# Side-chain replacements in a minibinder against a Chloroflexota cyclase

The target was a cyclase from Chloroflexota.

Target sequence: MDNPSKMQQFEKRSIMEGTADKMLAIHSTENAFQQLTPPPIFVRVHRDERTAITHGEVEFTLWVGPIPLHWIVMHEPGPTPHSFVDRMLQGPMAYWRHEHIFTDVEGGVELIDRIEYAHPKGWRGILTRILFNKLGLHGLFFYRHLRTRWLLRK

Starting binder sequence: DDEDDLFEFLEESAELQEEFENGSPDEPLSDEEFEEFFKALIKLFEKFKDEDDEDIEFIFGFFFLVIAFSNPKDADEALELLKEALEN

Predicted structure:
Amino acid sequence: MDNPSKMQQFEKRSIMEGTADKMLAIHSTENAFQQLTPPPIFVRVHRDERTAITHGEVEFTLWVGPIPLHWIVMHEPGPTPHSFVDRMLQGPMAYWRHEHIFTDVEGGVELIDRIEYAHPKGWRGILTRILFNKLGLHGLFFYRHLRTRWLLRK
Amino acid sequence: DDEDDLFEFLEESAELQEEFENGSPDEPLSDEEFEEFFKALIKLFEKFKDEDDEDIEFIFGFFFLVIAFSNPKDADEALELLKEALEN
Repeated sequence: MDNPSKMQQFEKRSIMEGTADKMLAIHSTENAFQQLTPPPIFVRVHRDERTAITHGEVEFTLWVGPIPLHWIVMHEPGPTPHSFVDRMLQGPMAYWRHEHIFTDVEGGVELIDRIEYAHPKGWRGILTRILFNKLGLHGLFFYRHLRTRWLLRK
Repeated sequence: DDEDDLFEFLEESAELQEEFENGSPDEPLSDEEFEEFFKALIKLFEKFKDEDDEDIEFIFGFFFLVIAFSNPKDADEALELLKEALEN
């Protein structure tokens, strides 16, 4: 029987002006990490082996202030044609799977960010609960949705 | 107005991300760049802190928490701002 306290979920949805094609294009640009990540969180990409937004590995360090966190994620197709997943292969969490879903709707496009995650045991889990909690995810994805809305207007 | 201040914050944020990418591989922002961001964040928070909007609370609370954790000289001020943000 799984331990429910170890697996957590986060979801944010926003409807904004634009199209799913344009939203996918924004997420596919070379500088998407820079544009969608708020200071004082910074990304340094070491290796990008993606052949498409839906396929390939990215290796990077996520700097949360002075704390470097090393990640390797696999990009995979999502549940719809305008979607993708980044799933942690190696990193600070015990589990991390992030769906990005873009859906054309009446009056615009819907962005859904859906994350399944779990904290490791021990002192590493203390650190990740400080850095990656629901308050932090709400702030990060509020910024990401606001930034995406702005980029779609351009 | 409010939309102009929001765009300014987003542009400052994008500039800081580019400066990080173009700067030293293992170094976060300079103290000066960090202080400019913190000032912009405070200005935006002061403008929107009385809005009845949970999303505003979350974005400011998150950023002040990270600043308090990241930068000892701003920690006391950031923690006070965090407390204020969470009381909305």

All structures and binding effects described here were predicted by computation, and none was measured.

## Round 1

With methionine in place of Leu29, glutamate in place of Phe62 and valine in place of Phe63, the model suggested far lower affinity than for the starting design. That design remained the reference, the best so far, on which each new variant was built.

Leu29 had rested on target Phe42, Phe62 on target Ile41, Gly136 and Leu140, and Phe63 on target Pro38. The variant could not be placed reliably. A charge facing such a nonpolar patch was a plausible culprit, although the three effects could not be separated.

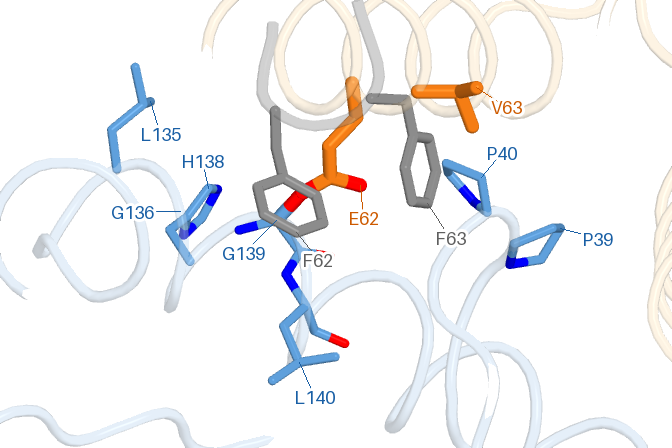
Glutamate in place of Phe62 and valine in place of Phe63, with old side chains gray, new ones orange and target residues, including Pro39, Gly136 and Leu140, blue. In every panel, a dashed line is a polar contact in that particular model; the description keeps to bonds found in a majority of the models.

## Round 2

Bearing leucine in place of Phe7, tryptophan in place of Ser24 and glutamate in place of Ile59, the binder was predicted to bind far less strongly. Phe7 had lain against target Trp150, Ser24 had made a backbone hydrogen bond with target Arg44, and Ile59 had met target Phe142 and Tyr143. No trustworthy complex emerged, perhaps because a carboxylate is costly to desolvate against two aromatic rings.

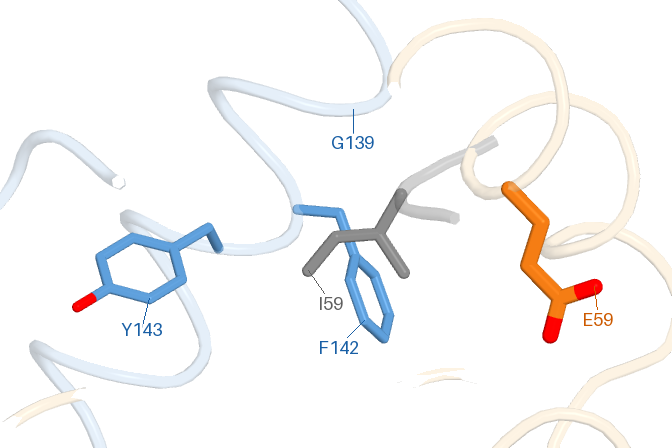
Glutamate in place of Ile59, with target Gly139, Phe142 and Tyr143.

## Round 3

With isoleucine in place of Phe20, threonine in place of Ser24 and serine in place of Asp55, computed affinity moved downward. Phe20 had spread across target Phe42, Val43, Arg44 and Trp63, while Asp55 had paired with target Lys12 and touched target Phe142. The new contacts were uncertain, but losing the broad ring or the salt bridge could have contributed.

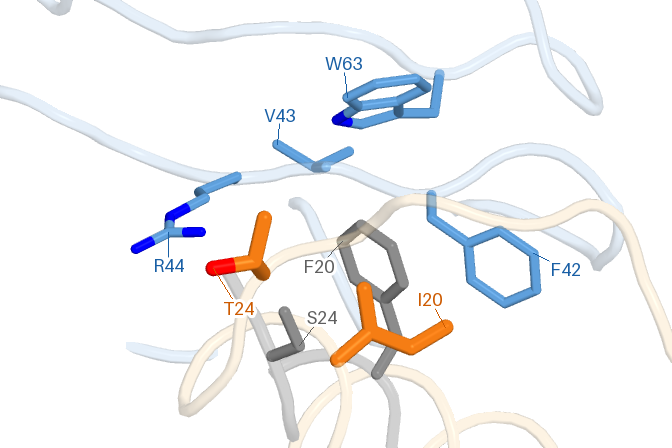
Isoleucine in place of Phe20 and threonine in place of Ser24, with target Phe42, Arg44 and Trp63.

## Round 4

Carrying aspartate in place of Glu11, valine in place of Ile59 and aspartate in place of Ser70, the binder was expected to bind far worse than the reference. Glu11 had leaned on target Trp150 and Ser70 on target Pro66. With no dependable structure, the explanation remained a guess: binder positions 11 and 59 each lost a carbon beside aromatic partners, and position 70 acquired a charge beside a proline.

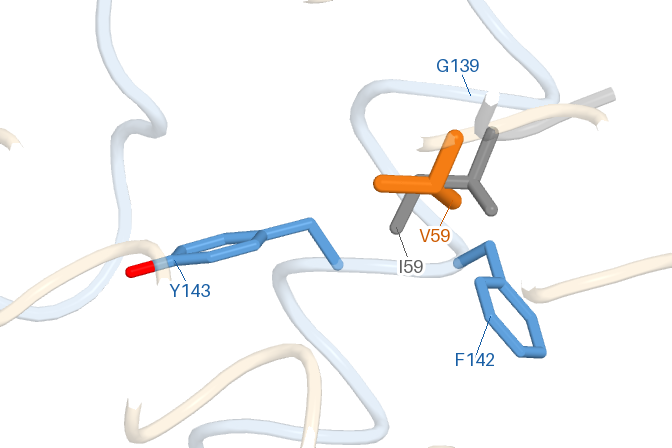
Valine in place of Ile59, overlaid on the reference pose, with target Phe142 and Tyr143.

## Round 5

Alanine in place of Leu10, leucine in place of Glu18 and alanine in place of Ser24 were together predicted to reduce affinity. From the first helix, Leu10 had reached target Tyr143, Leu146, Arg147 and Trp150, whereas Glu18 had no steady partner. The variant's position was unresolved, but a lone methyl at binder position 10 probably covered too little of that target helix.

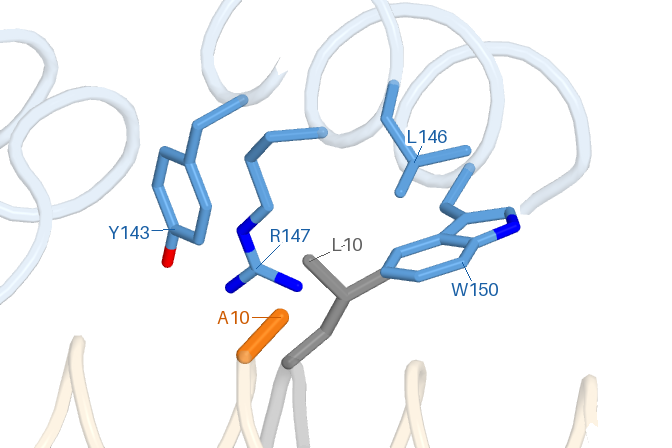
Alanine in place of Leu10, with target Tyr143, Leu146, Arg147 and Trp150.

## Round 6

Swapping in glycine in place of Leu16, asparagine in place of Gln17 and valine in place of Ile56 left a weaker predicted binder. Leu16 had covered target Pro39 and Phe42, and Gln17 had hydrogen-bonded to the target backbone at Thr37 and Ile41. Ile56 had made no lasting target contact.

The model settled on no clear arrangement. Glycine removes packing and tends to loosen a helix, and the shorter asparagine may have fallen short of the target backbone.

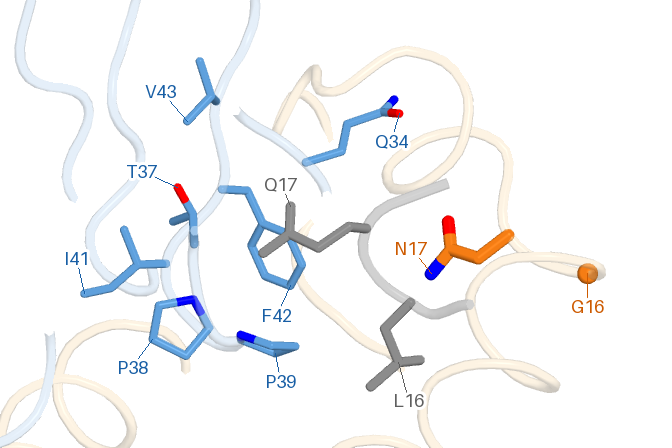
Asparagine in place of Gln17 and glycine in place of Leu16, overlaid on the reference pose, with target Thr37, Pro39, Ile41 and Phe42.

## Round 7

The model suggested that leucine in place of Phe9, isoleucine in place of Asp55 and valine in place of Ser70 left affinity lower than before. Phe9 had touched target Tyr143, and replacing Asp55 again removed the charge that had paired with target Lys12. Either change might have mattered, but the complex was too uncertain to tell.

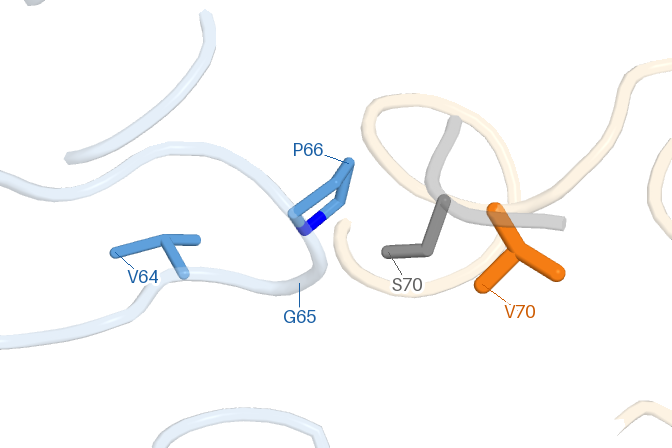
Valine in place of Ser70, with target Val64, Gly65 and Pro66.

## Round 8

Bearing valine in place of Glu11, threonine in place of Gln17 and tyrosine in place of Phe20, the binder bound far less strongly in the prediction. Its contacts could not be assigned. Two β-branched residues may have strained the first helix, and threonine lacked the length with which Gln17 had reached the target backbone.

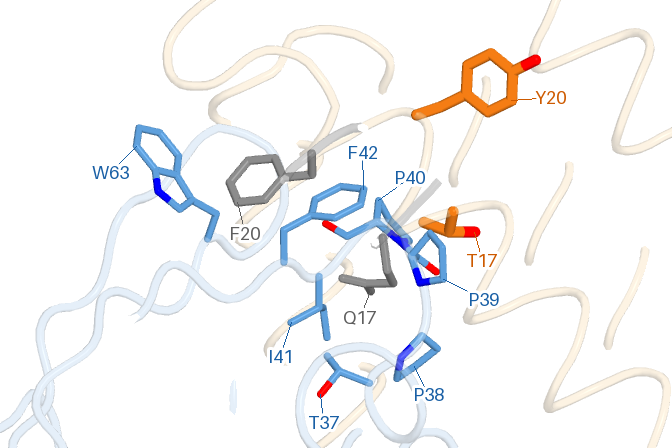
Threonine in place of Gln17 and tyrosine in place of Phe20, overlaid on the reference pose, with target Thr37, Ile41, Phe42 and Trp63.

## Round 9

With leucine in place of Gln17, glutamine in place of Ser24 and glutamate in place of Asp55, modelled affinity fell, leaving the starting design as the reference. There was no convincing pose to inspect. A leucine side chain cannot make the hydrogen bonds that Gln17 had offered target Thr37 and Ile41, which was one likely cost.

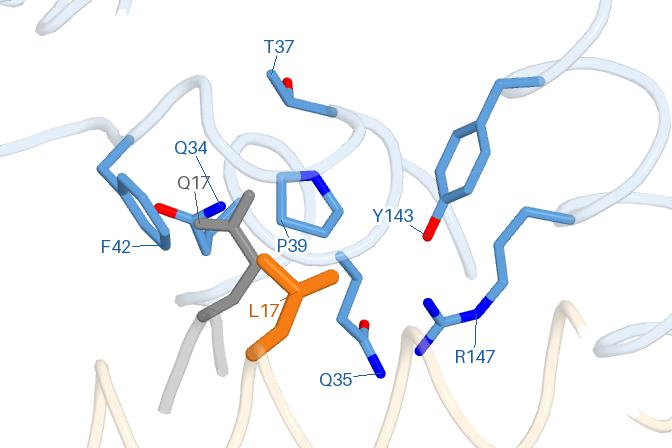
Leucine in place of Gln17, with target Gln34, Thr37, Pro39 and Phe42.

## Round 10

Carrying valine in place of Leu10, serine in place of Ala14 and tryptophan in place of Phe34, the binder was predicted to bind far better, and it became the reference.

Val10 gave up target Tyr143 but kept target Leu146, Arg147 and Trp150. Where Ala14 had only grazed target Arg147, Ser14 lay against it and formed a hydrogen bond. In the second helix, Phe34 had just brushed target Pro40, whereas Trp34 rested on target Gly65.

Elsewhere, binder Phe7 gained target Arg149 and Arg153, and binder Ser13 hydrogen-bonded to target Tyr143, although some packing on target Pro39 and Tyr143 was lost. The new polar contacts and the larger ring may all have helped, but none was tested alone.

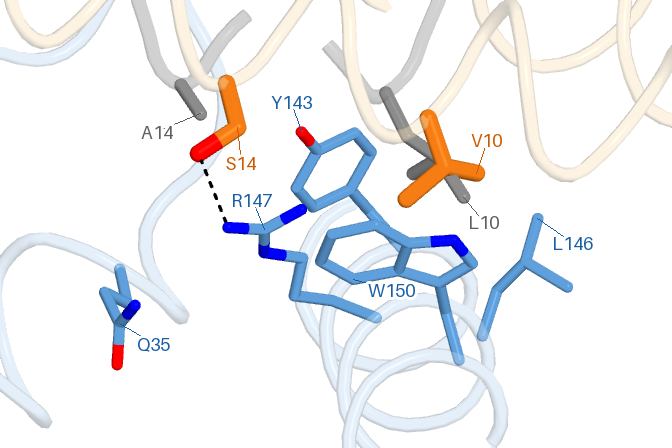
Valine in place of Leu10 and serine in place of Ala14, with target Tyr143, Leu146, Arg147 and Trp150.

## Round 11

Leucine in place of Phe7, tryptophan in place of Phe58 and tyrosine in place of Phe62 were computed to reduce affinity sharply and were dropped. Leu7 kept the partners of Phe7. In the third helix, Trp58 retained target His138 but traded target Gly139 and Phe142 for Leu135. Tyr62 hydrogen-bonded to the backbone of target Leu131 while losing target Pro38 and Gly139. That bond apparently did not repay the disturbed packing and the loss of hydrogen bonds to target Val43 and Arg44.

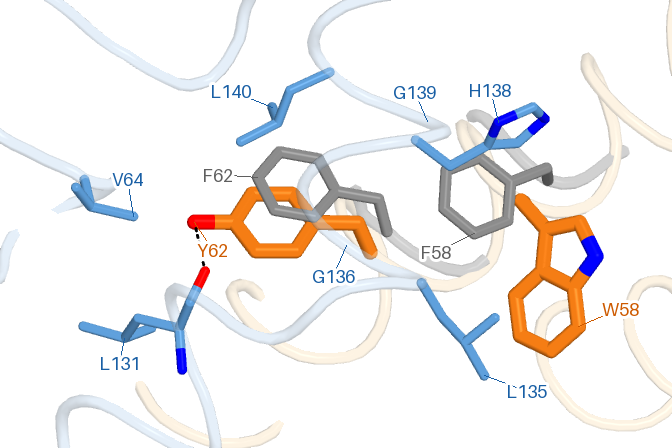
Tyrosine in place of Phe62 and tryptophan in place of Phe58, with the old binder overlaid on the new pose beside target Leu131, Leu135 and His138.

## Round 12

Swapping in aspartate in place of Glu11, lysine in place of Gln17 and aspartate in place of Glu18 gave a far weaker predicted binder. In the reference, Gln17 had lain on target Pro39 and Phe42 and bonded to the backbone of target Ile41, while Glu18 had scarcely reached target Gln35. The variant found no reliable fit, and a charged amine may have been a poor substitute for the neutral amide.

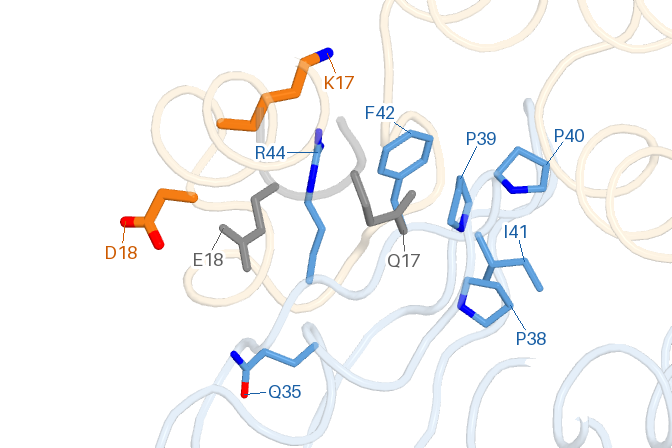
Lysine in place of Gln17 and aspartate in place of Glu18, overlaid on the reference pose, with target Gln35, Pro39, Ile41 and Phe42.

## Round 13

The model suggested that glutamine in place of Glu11, leucine in place of Phe63 and phenylalanine in place of Ile67 left affinity far lower. Gln11 lost steady contact with target Trp150, as did Phe67 with target Pro40. Phe63 had bridged target Pro39 and Tyr143, but Leu63 met only target Pro40. This thinner packing probably outweighed the gains, which included a salt bridge from binder Glu21 to target Arg44.

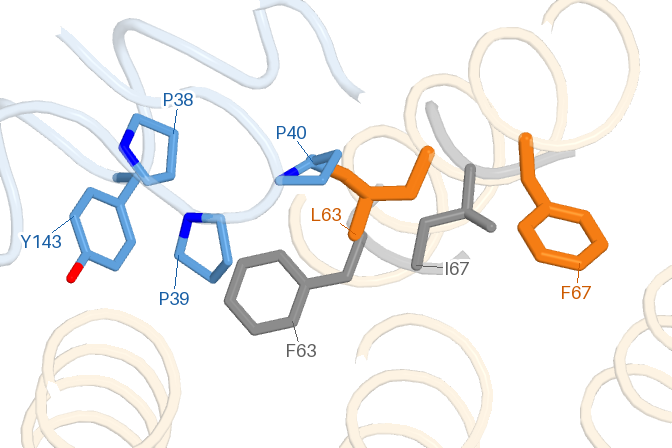
Leucine in place of Phe63 and phenylalanine in place of Ile67, with target Pro39, Pro40 and Tyr143.

## Round 14

Bearing aspartate in place of Pro28, histidine in place of Phe63 and glutamine in place of Leu65, the binder was expected to bind far less strongly. Pro28, in a loop, had sat against target Trp63, and Leu65 had skimmed target Leu135. No credible complex was obtained. All three replacements put polar groups at positions facing largely nonpolar surface, which may explain the loss.

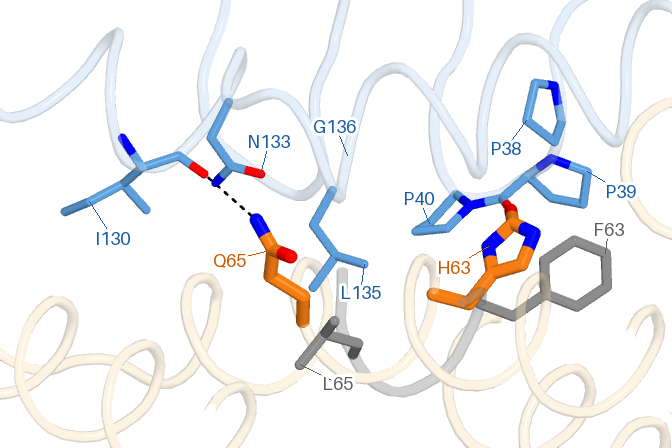
Histidine in place of Phe63 and glutamine in place of Leu65, with target Pro39, Pro40, Ile130 and Leu135.

## Round 15

With arginine in place of Glu11, glutamine in place of Trp34 and phenylalanine in place of Leu65, predicted affinity moved steeply downward. Binder Arg11 still touched target Trp150, binder Gln34 still touched target Gly65, and binder Phe65 picked up target Ile130. Hydrogen bonds to target Val43 and Arg44 disappeared, but the contacts did not readily explain so large a drop.

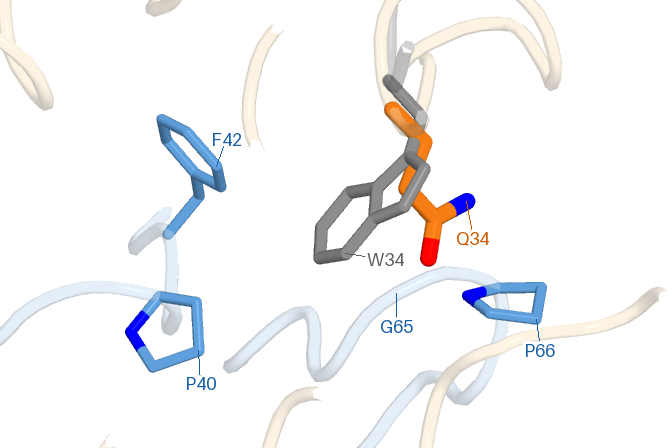
Glutamine in place of Trp34, with target Pro40, Phe42, Gly65 and Pro66.

## Round 16

Carrying methionine in place of Phe7, threonine in place of Ser13 and tryptophan in place of Phe62, the binder was predicted to bind better than the round 10 reference and succeeded it.

Met7 preserved the contacts with target Arg149, Trp150 and Arg153, and Thr13 kept the hydrogen bond to target Tyr143. Trp62 retained target Pro38, Gly139 and Leu140 while bonding to the backbone of target Gly136. Unlike tyrosine, it added a hydrogen bond with little sacrifice of packing, an appealing explanation though not one tested alone. Binder Gln17 also gained a hydrogen bond to target Arg147 and binder Glu21 a salt bridge to target Arg44, while binder Trp34 left target Gly65.

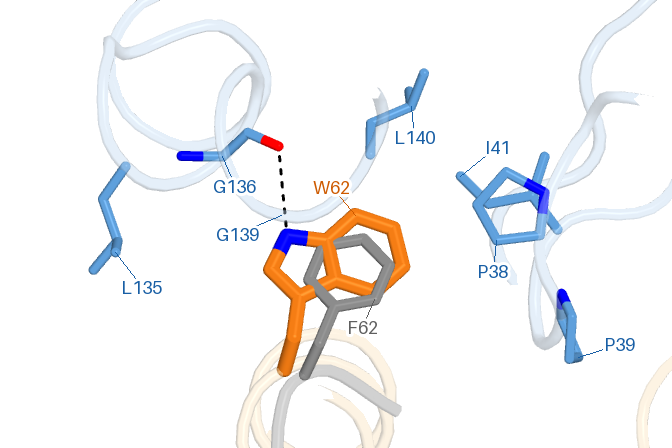
Tryptophan in place of Phe62, with target Pro38, Gly136, Gly139 and Leu140.

## Round 17

Glycine in place of Ser24, tyrosine in place of Phe58 and proline in place of Trp62 were predicted to reduce affinity greatly. Binder position 24 remained peripheral, but Tyr58 lost target Gly139 and Phe142. Pro62 touched only target Leu135 and Gly136, without the hydrogen bond. The binder shifted, and its Met7 left target Arg149 and Arg153. Besides removing the large ring, proline may have distorted the third helix.

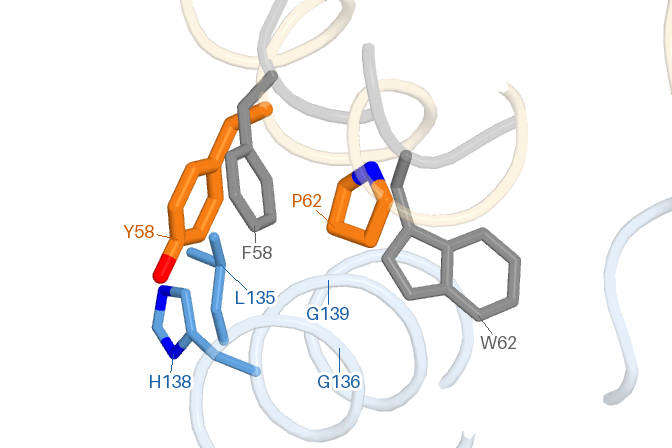
Proline in place of Trp62 and tyrosine in place of Phe58, with the old binder overlaid on the new pose beside target Leu135, Gly136, His138 and Gly139.

## Round 18

Swapping in asparagine in place of Glu11, serine in place of Glu21 and isoleucine in place of Phe63 left predicted binding about equally good, and the reference stood. Asn11 still met target Trp150. Ser21 kept target Gln34 but lost target Phe42 and both bonds to Arg44, and Ile63 kept target Pro39 but not Tyr143. New contacts, including binder Pro25 on target Arg44, may have compensated.

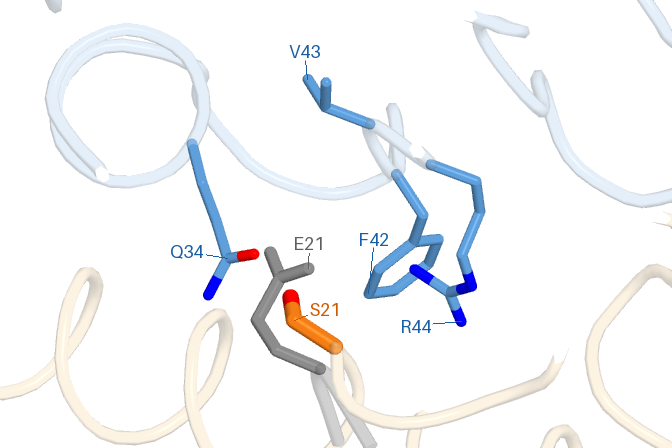
Serine in place of Glu21, with target Gln34, Phe42 and Arg44.

## The resulting design

The round 16 design was the best overall, with far better predicted binding than the start. It carried Val10, Ser14 and Trp34 from round 10, together with Met7, Thr13 and Trp62.

Final binder sequence: DDEDDLMEFVEETSELQEEFENGSPDEPLSDEEWEEFFKALIKLFEKFKDEDDEDIEFIFGWFFLVIAFSNPKDADEALELLKEALEN

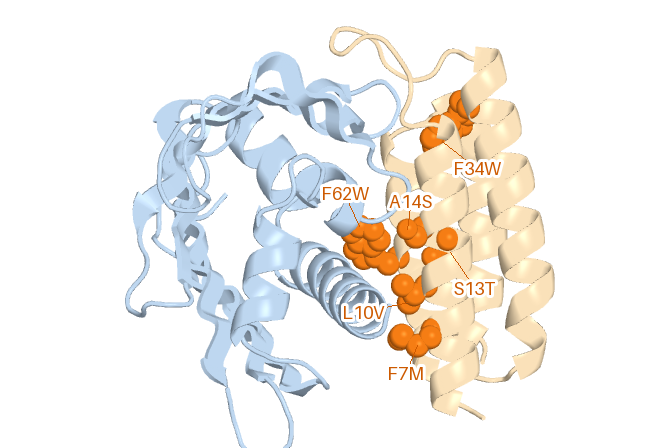
The whole final complex, with the target pale blue, the binder pale orange and side chains that differ from the start as orange spheres.

## What this target wants from a binder

Because replacements came in threes, preferences at single positions remained inferences. Along the target helix from Tyr143 to Arg153, the predictions favored nonpolar packing from binder Met7 and Val10, small hydroxyl side chains at binder positions 13 and 14, and binder Glu3 and Asp4 opposite target Arg153.

At the target's proline-rich loop, they favored binder Gln17 for hydrogen bonds to the backbone, with hydrophobic cover from binder Trp34, Phe37, Phe63 and Ile67. Across target residues 135 to 143, they favored binder Phe58, Ile59 and Trp62, the last combining a broad ring with a hydrogen-bond donor.

The salt bridge from binder Glu21 appeared dispensable, and isoleucine was tolerated at binder position 63 in one combination. The predictions disfavored combinations that replaced binder Gln17, cut position 10 to alanine, enlarged Phe58, put glutamate at 59 or 62, or introduced proline at 62.